The target was a SnoaL-like domain-containing protein from Pseudomonas.

Target sequence: MNEALLQRLATLEGDLAKLEGESAVRRLLARYMDLCDVPRAVTHVSDLARLFTEDAIWEGLGTQTAQTFGQHQGRAAVAAFVGGYLPPSDHFKLNLHFLTSESIVVDGGSAQGQWIMQQISTYADGRNELFGTRLNIDFRCVDGTWLIAHFRTQRLFNTELNA

Starting minibinder sequence: SDEEMEELREQKEFLEAMMRRAERLARRPIRRAERLEDAMSSGGDDDDAIEAARNGGGNRASLDRLAPRARDLRALMAEIRERLEKIDEASS

Predicted starting complex, target first:
């Protein structure tokens, strides 16, 4: 009798926690991409740093992506690396990120997500590029806040676009 | 009997604890749904509206999966409430 009620409540608690984590992770990555888009009003390095765990890893996977981006460990190093592409740097005139093919799995205080991302970039020299990228990201809930723990990006495709 | 009244008291305390857990759980889905709906329908240029627009499909899927859980939770709470009423009647 009471065991059935307790089990029903426990199941709802688990299901709702997973849905809450999924929503929080989705919002977190959307915030990260918004901070990385160019042009944008203002992005501070501290805004980026706040999205990552203290021990976070950000890295490129695969031969070309690893060679281009490397691996960065620690909240401060990750924020400095990513922030280095943003104004006042003139690396990008335009850099837009589009997330698709989302898969998010939450397990307790951990989550893993995958996306296919399209990226459109215009560089200072006027070249335009299109990228197809696979993201594999680990997230961790720390004191009630979901953060990026391990960001893995791998370029699958790129081509120059003619003006 | 004293044994019967003690069992009713124990059952009542258990159900009241379950109800408190359920009530805390119910508030979170409602507040989350309200915030998400507001962000999706604002239509402005603020950061919340832009984030909501970027994730529109995923946010709708989350709301769709939340709705049946909210219904099940309300049904569970109604069942707990009914049992508490029966205990109060039996012990009055």
């Amino acid at each position: 009798m009471n065991e059935a009620l307790l089990q029903r409540l426990a199941t709802l608690e688990g299901d709702l926690a997973k849905l809450e984590g999924e929503s929080a992770v989705r919002r977190l990555l959307a915030r990260y991409m918004d901070l990385c888009d160019v042009p944008r009003a203002v992005t501070h390095v501290s805004d980026l740093a706040r999205l990552f765990t203290e021990d976070a890893i950000w890295e490129g996977l695969g031969t070309q992506t690893a060679q281009t981006f490397g691996q960065h460990q620690g909240r401060a190093a990750v924020a400095a690396f990513v922030g280095g592409y943003l104004p006042p740097s003139d690396h990008f005139k335009l850099n837009l990120h589009f997330l698709t093919s989302e898969s998010i799995v939450v397990d307790g205080g951990s989550a893993q997500g995958q996306w296919i991302m399209q990226q459109i970039s215009t560089y200072a020299d006027g070249r335009n590029e299109l990228f197809g990228t696979r993201l594999n990201i680990d997230f961790r809930c720390v004191d009630g806040t979901w953060l990026i723990a391990h960001f893995r990006t791998q370029r699958l495709f790129n081509t120059e676009l003619n003006a | 009997s004293d044994e019967e009244m003690e069992e009713l008291r124990e059952q009542k305390e258990f159900l009241e604890a379950m109800m408190r857990r359920a009530e805390r759980l119910a508030r979170r889905p409602i507040r989350r749904a309200e915030r998400l709906e507001d962000a999706m329908s604002s239509g402005g240029d603020d950061d919340d509206a832009i984030e909501a627009a970027r994730n529109g499909g995923g946010n709708r899927a989350s709301l769709d999966r939340l709705a049946p859980r909210a219904r099940d939770l309300r049904a569970l709470m109604a069942e707990i409430r009914e049992r508490l009423e029966k205990i109060d009647e039996a012990s009055s």

All structures and effects on binding described here were inferred by computation, and none was measured.

## Variant 1: R54H/G58E/R65L

In the starting design, the first parent, binder Arg54 on helix 2 touched target Ala30 and Met33, paired with Asp37 and hydrogen-bonded to the His97 backbone. On helix 3, the Gly58 backbone bonded to target Arg26, while Arg65 met target Leu19 and Glu22.

The changes were predicted to be harmful and were dropped. Leu65 still touched target Leu19, but His54 and Glu58 made no lasting contact, and binder Asn55 and Ser62 let go of target Arg26. The loss of these salt bridges and hydrogen bonds was the likely cause.

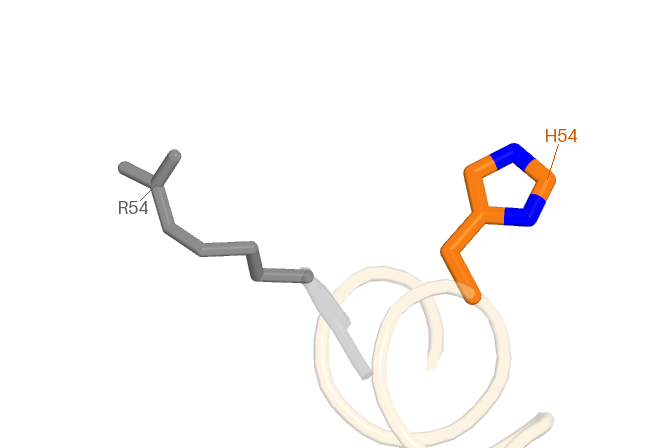
R54H, with the parent overlaid on the new pose, the old side chain gray and the new one orange; target residues, blue in close-ups, are too distant to appear. Throughout, dashed lines are the polar contacts of just the one model drawn; the discussion ignores those that don't recur across predictions.

## Variant 2: Q11L/F14Q/R65Y

On binder helix 1, Gln11 grazed target Asn2 and Phe14 rested against it. Arg65 formed a salt bridge with target Glu22.

This set was predicted to be very harmful, so the parent stayed. The binder shifted: Leu11 reached target Leu9, and Met18 slid from target Leu5 and Leu9 to Leu12 and Glu13. Neither Gln14 nor Tyr65 held a contact. Moving a hydrophobic side chain from position 14 to 11 may have encouraged a poorer alignment of the helices.

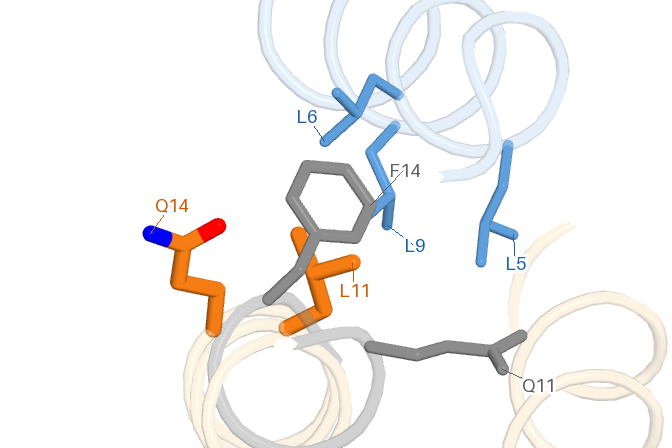
Q11L and F14Q near target Leu5, Leu6 and Leu9, with the parent overlaid on the new pose.

## Variant 3: F14T/L25V/R65Y

Binder Leu25, on helix 1, lay across target Leu12, Glu13 and Leu16. Phe14 touched target Asn2, and Arg65 met target Leu19 and Glu22.

Predicted to be harmful, the variant was set aside. Thr14 kept its contact, but the shorter Val25 missed target Leu12. Tyr65 lay against target Asp15 and Leu19 and bonded to the Asp15 backbone. These gains apparently could not offset the salt bridges lost at position 65 and, farther off, between binder Arg54 and target Asp37.

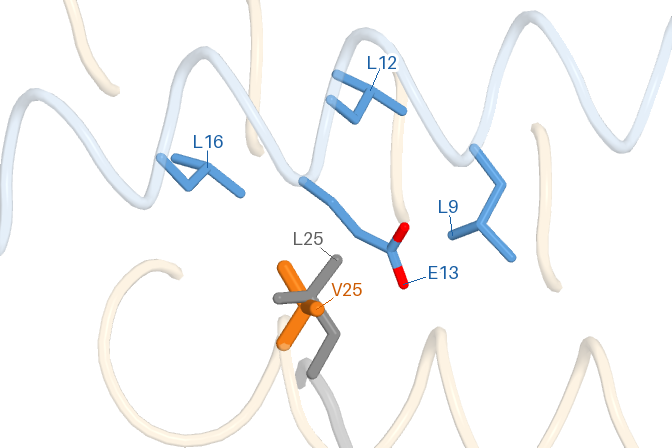
L25V among target Leu9, Leu12, Glu13 and Leu16.

## Variant 4: R21E/L25P/R65L

Binder Arg21, on helix 1, leaned on target Leu9 and paired with Glu13. Leu25 covered target Leu12, Glu13 and Leu16, and Arg65 paired with target Glu22.

The combination was predicted to be severely harmful and was discarded. The binder could not be placed reliably, so there were no contacts to interpret. Proline probably disrupted helix 1, and Glu21 would have faced a like charge in target Glu13.

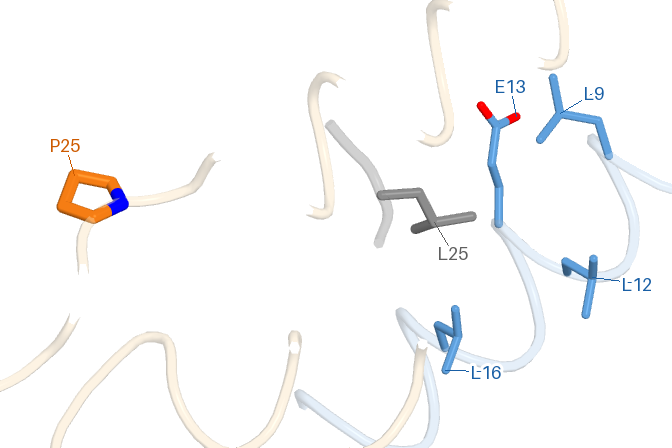
L25P overlaid on the parent's pose, with target Leu9, Leu12, Glu13 and Leu16.

## Variant 5: R65Q/R69T/A75G

These changes all fell on binder helix 3. Arg65 paired with target Glu22, Arg69 paired with target Asp15 while lying along Leu12 and Leu16, and Ala75 just brushed target Arg8.

A strongly harmful effect was predicted, and the parent was retained. Gln65 stayed on target Leu19, but Thr69 hardly reached the target and both salt bridges disappeared. Shorter, neutral side chains seemed a poor match for this mix of leucines and acids. Glycine may also have loosened the helix.

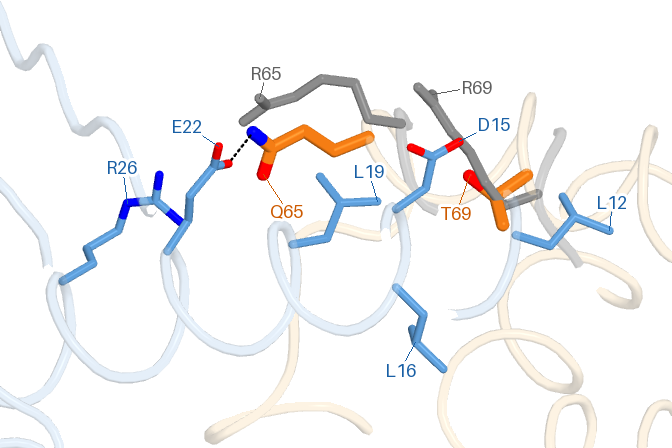
R69T and R65Q with target Leu12, Asp15, Leu16, Leu19, Glu22 and Arg26.

## Variant 6: E6A

Binder Glu6, near the start of helix 1, had no persistent partner on the target.

Alanine there was predicted to be harmless, but offered no advantage and was not kept. Ala6 also stayed clear of the target, which probably explained why removing the charge mattered so little.

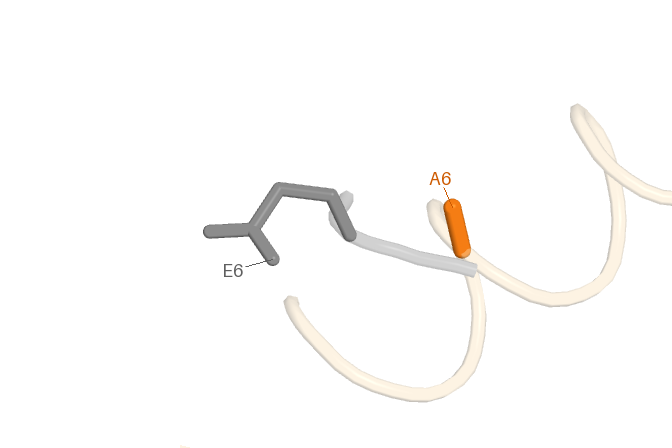
E6A, with no target residue near enough to be shown.

## Variant 7: R21N/D47Y/R83E

Binder Arg21 formed a salt bridge with target Glu13, as did Asp47, on helix 2, with target Arg31. Arg83, late in helix 3, rested on target Met1 and Leu5.

Together the changes were predicted to be harmful, and none was adopted. Asn21 still touched target Leu9, Tyr47 found no stable partner, and Glu83 only skimmed target Met1. Both salt bridges were gone, and binder Leu25 lost target Leu12 and Leu16, so the cost was plausibly spread over several sites.

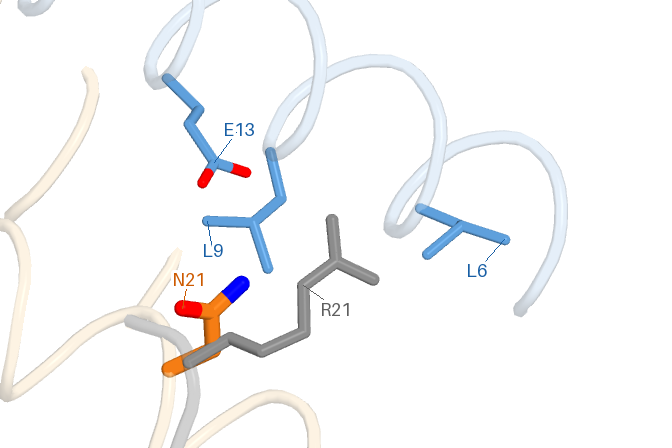
R21N beside target Leu6, Leu9 and Glu13.

## Variant 8: R69K

Binder Arg69 stretched over target Leu12 and Leu16 and formed a salt bridge with Asp15.

The swap was predicted to be harmless, about level with the parent, which kept its arginine. Lys69 reproduced the same contacts. A long chain ending in a positive charge appeared sufficient here, without any special need for arginine's guanidinium group.

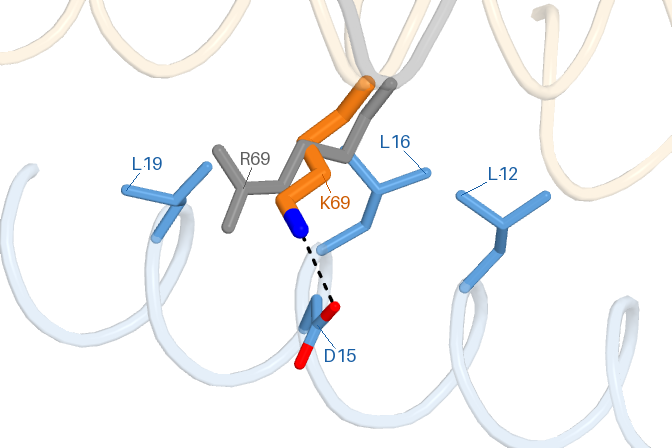
R69K with target Leu12, Asp15, Leu16 and Leu19.

## Variant 9: F14W/R21L/L25F

Along binder helix 1, Phe14 met target Asn2, Arg21 met target Leu9 and Glu13, and Leu25 met target Leu12, Glu13 and Leu16.

These changes were predicted to be highly harmful and went no further. Trp14 added target Leu5, but Leu21 could not pair with target Glu13, and Phe25 touched only that glutamate, losing both leucines. The added hydrophobic bulk probably fitted poorly and left the acid without its countercharge.

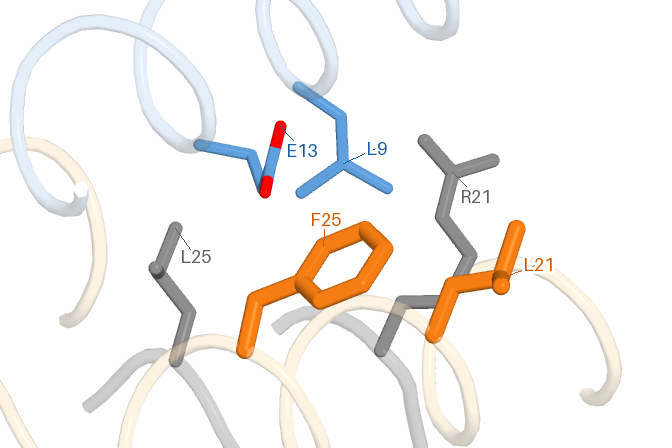
L25F and R21L near target Leu9 and Glu13, with the parent overlaid on the new pose.

## Variant 10: L76A

Binder Leu76, on helix 3, nestled against target Leu5, Arg8 and Leu9.

Trimming it was predicted to be harmful, so leucine stayed. Ala76 reached only target Arg8, and binder Leu25 and Glu79 also lost contact with target leucines. A new salt bridge from binder Asp72 to target Arg8 did not compensate, suggesting that Leu76 served as a hydrophobic anchor.

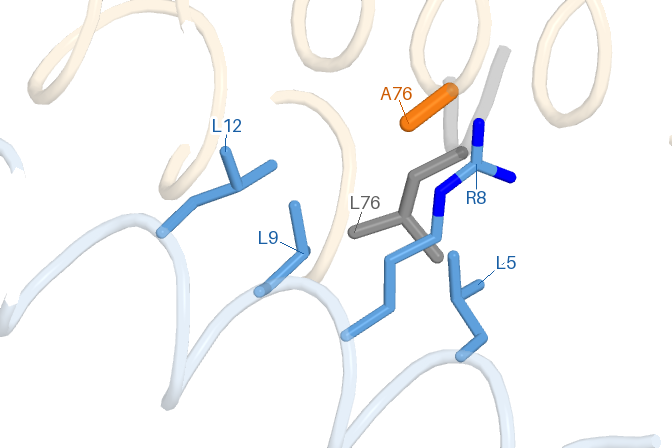
L76A facing target Leu5, Arg8, Leu9 and Leu12.

## Variant 11: P29R/N59Q/E79P

Binder Pro29, on helix 1, touched target Leu16. On helix 3, Asn59 grazed target Arg26, while Glu79 touched target Leu5 and paired with Arg8.

The variant was predicted to be very harmful and was abandoned. No dependable binding arrangement emerged, leaving the cause uncertain. Pro79 removed a charge and could have distorted helix 3, although the other changes may have contributed.

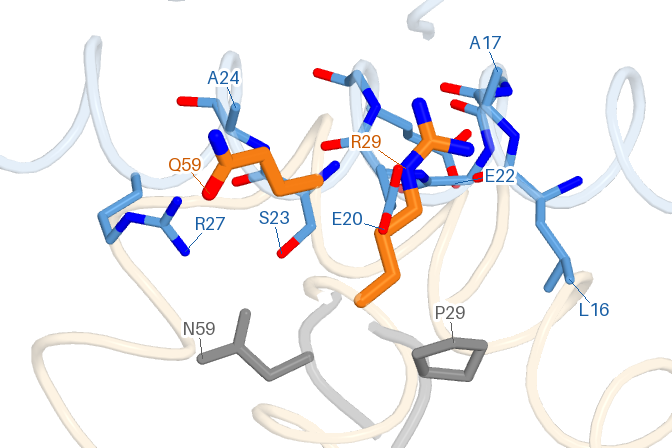
P29R and N59Q overlaid on the parent's pose, with target residues including Leu16, Glu20, Ser23 and Arg27.

## Variant 12: L73F

Binder Leu73, on helix 3, sat against target Leu12.

Even alone, this change was predicted to be strongly harmful, and it was rejected. Phe73 reached both target Leu12 and Leu16, but binder Leu25 lost those same residues, and Arg28 no longer lay against target Glu20. The ring seemed to crowd helix 1 away from a surface the two helices shared.

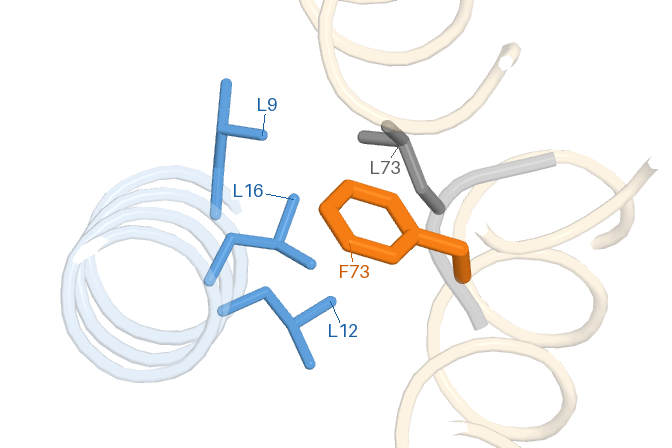
L73F against target Leu9, Leu12 and Leu16.

## Variant 13: F14Y

Binder Phe14 lay on target Asn2, near one end of the interface.

Tyrosine was predicted to be harmless, with no clear gain, and the parent stood. Tyr14 preserved the contact, while binder Leu66 picked up target Leu19. This edge position presumably had room for the extra hydroxyl.

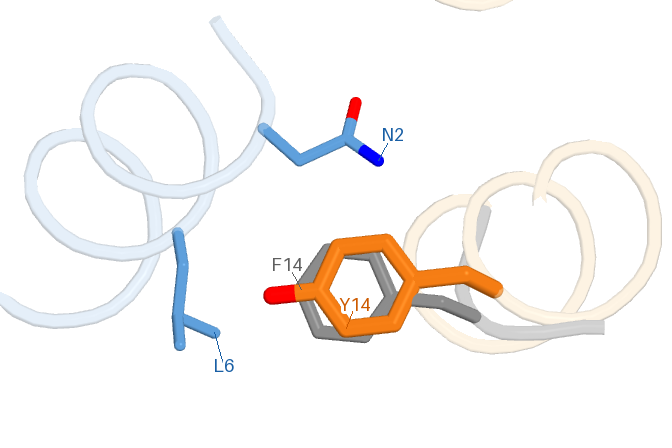
F14Y next to target Asn2 and Leu6.

## Variant 14: L15V/R28H/L73A

On binder helix 1, Leu15 lightly touched target Asn2 and Leu5, and Arg28 formed a salt bridge with target Glu20. Leu73 contacted target Leu12.

The predicted effect was very harmful, and the changes were dropped. Val15 remained marginal, His28 traded the salt bridge for a hydrogen bond, and Ala73 scarcely reached target Leu12. Lost charge pairing and thinner packing were both plausible causes, but could not be separated.

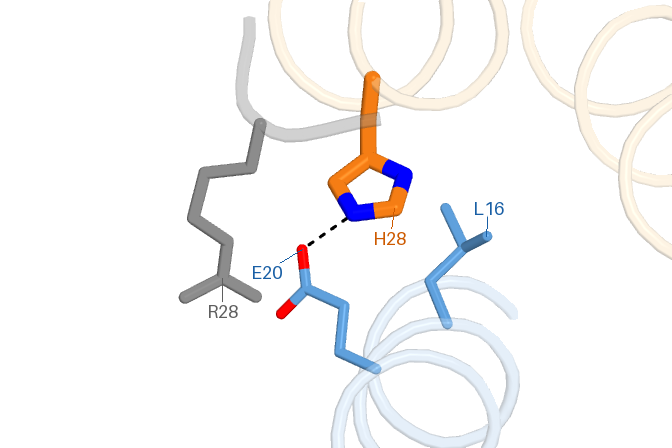
R28H with target Leu16 and Glu20.

## Variant 15: Q11E/P29M/N55M

Binder Gln11 brushed target Asn2, and Pro29 touched target Leu16. Asn55, on helix 2, lay against target Arg26 and hydrogen-bonded to its backbone.

This set was predicted to be helpful, and the variant became the parent. Glu11 stayed peripheral, Met29 kept target Leu16, and Met55 spanned target Arg26 and Ala30. Binder Arg28 and Arg32 settled onto target Leu16 as binder Arg69 left it. Arg32 also moved away from the like charge of target Arg27, and binder Asn59 bonded to target Arg26. Removing proline may have regularized helix 1, and Met55 offered more nonpolar surface, but no change was tested alone.

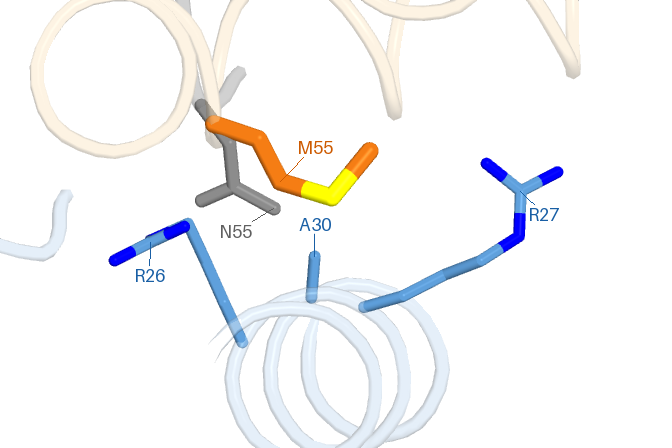
N55M beside target Arg26, Arg27 and Ala30.

## Variant 16: R54K

In the new parent, binder Arg54 still touched target Ala30 and Met33, paired with Asp37 and bonded to the His97 backbone.

Lysine was predicted to be helpful and was carried forward. Lys54 preserved all those interactions and added contact with target Asp34, while binder Glu51 gained target Ala30. The slimmer side chain probably fitted this acidic patch better while supplying the same charge.

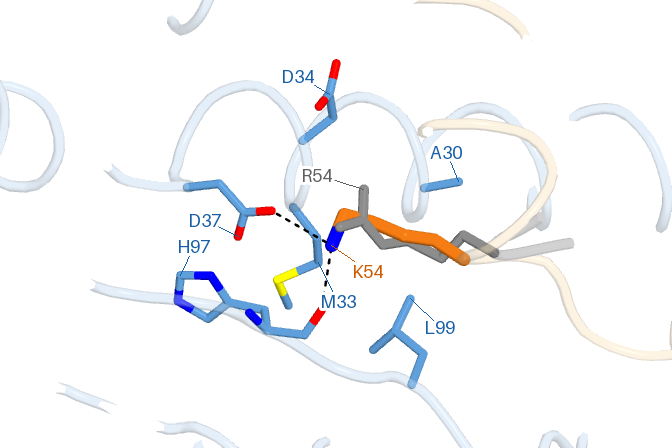
R54K with target Ala30, Met33, Asp34, Asp37, His97 and Leu99.

## What the predictions favored

The best design overall carried Q11E/P29M/R54K/N55M. It was predicted to bind better than the start, with a confidently modelled interface.

Final sequence: SDEEMEELREEKEFLEAMMRRAERLARRMIRRAERLEDAMSSGGDDDDAIEAAKMGGGNRASLDRLAPRARDLRALMAEIRERLEKIDEASS

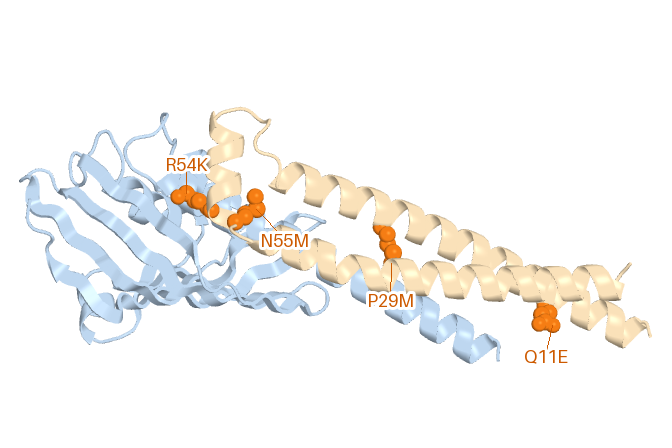
The final complex, with the target pale blue, the binder pale orange and side chains that differ from the start as orange spheres.

The predictions favored aliphatic side chains along the target's stripe of Leu5, Leu9, Leu12 and Leu16, supplied by binder Met18, Leu25, Met29, Leu73 and Leu76. Size mattered in both directions: alanine at 76 and phenylalanine at 73 were each predicted to be harmful alone. At the edge, position 14 accepted phenylalanine or tyrosine.

Around that stripe, the favored designs kept long, positive side chains at binder positions 21, 28, 65 and 69, facing target Glu13, Glu20, Glu22 and Asp15 respectively, while binder Glu79 paired with target Arg8. Lysine served as well as arginine at 69. These charges were only removed alongside other changes, so their individual worth remained uncertain.

On helix 2, the predictions preferred lysine at 54 against target Asp37 and the His97 backbone. Nearby, binder Met55, Gly58, Asn59 and Ser62 held target Arg26. The methionines at 29 and 55 were supported only as a set with Glu11. The predictions argued against resizing the central leucines, and against combinations that stripped away salt bridges or put new prolines into the contacting helices.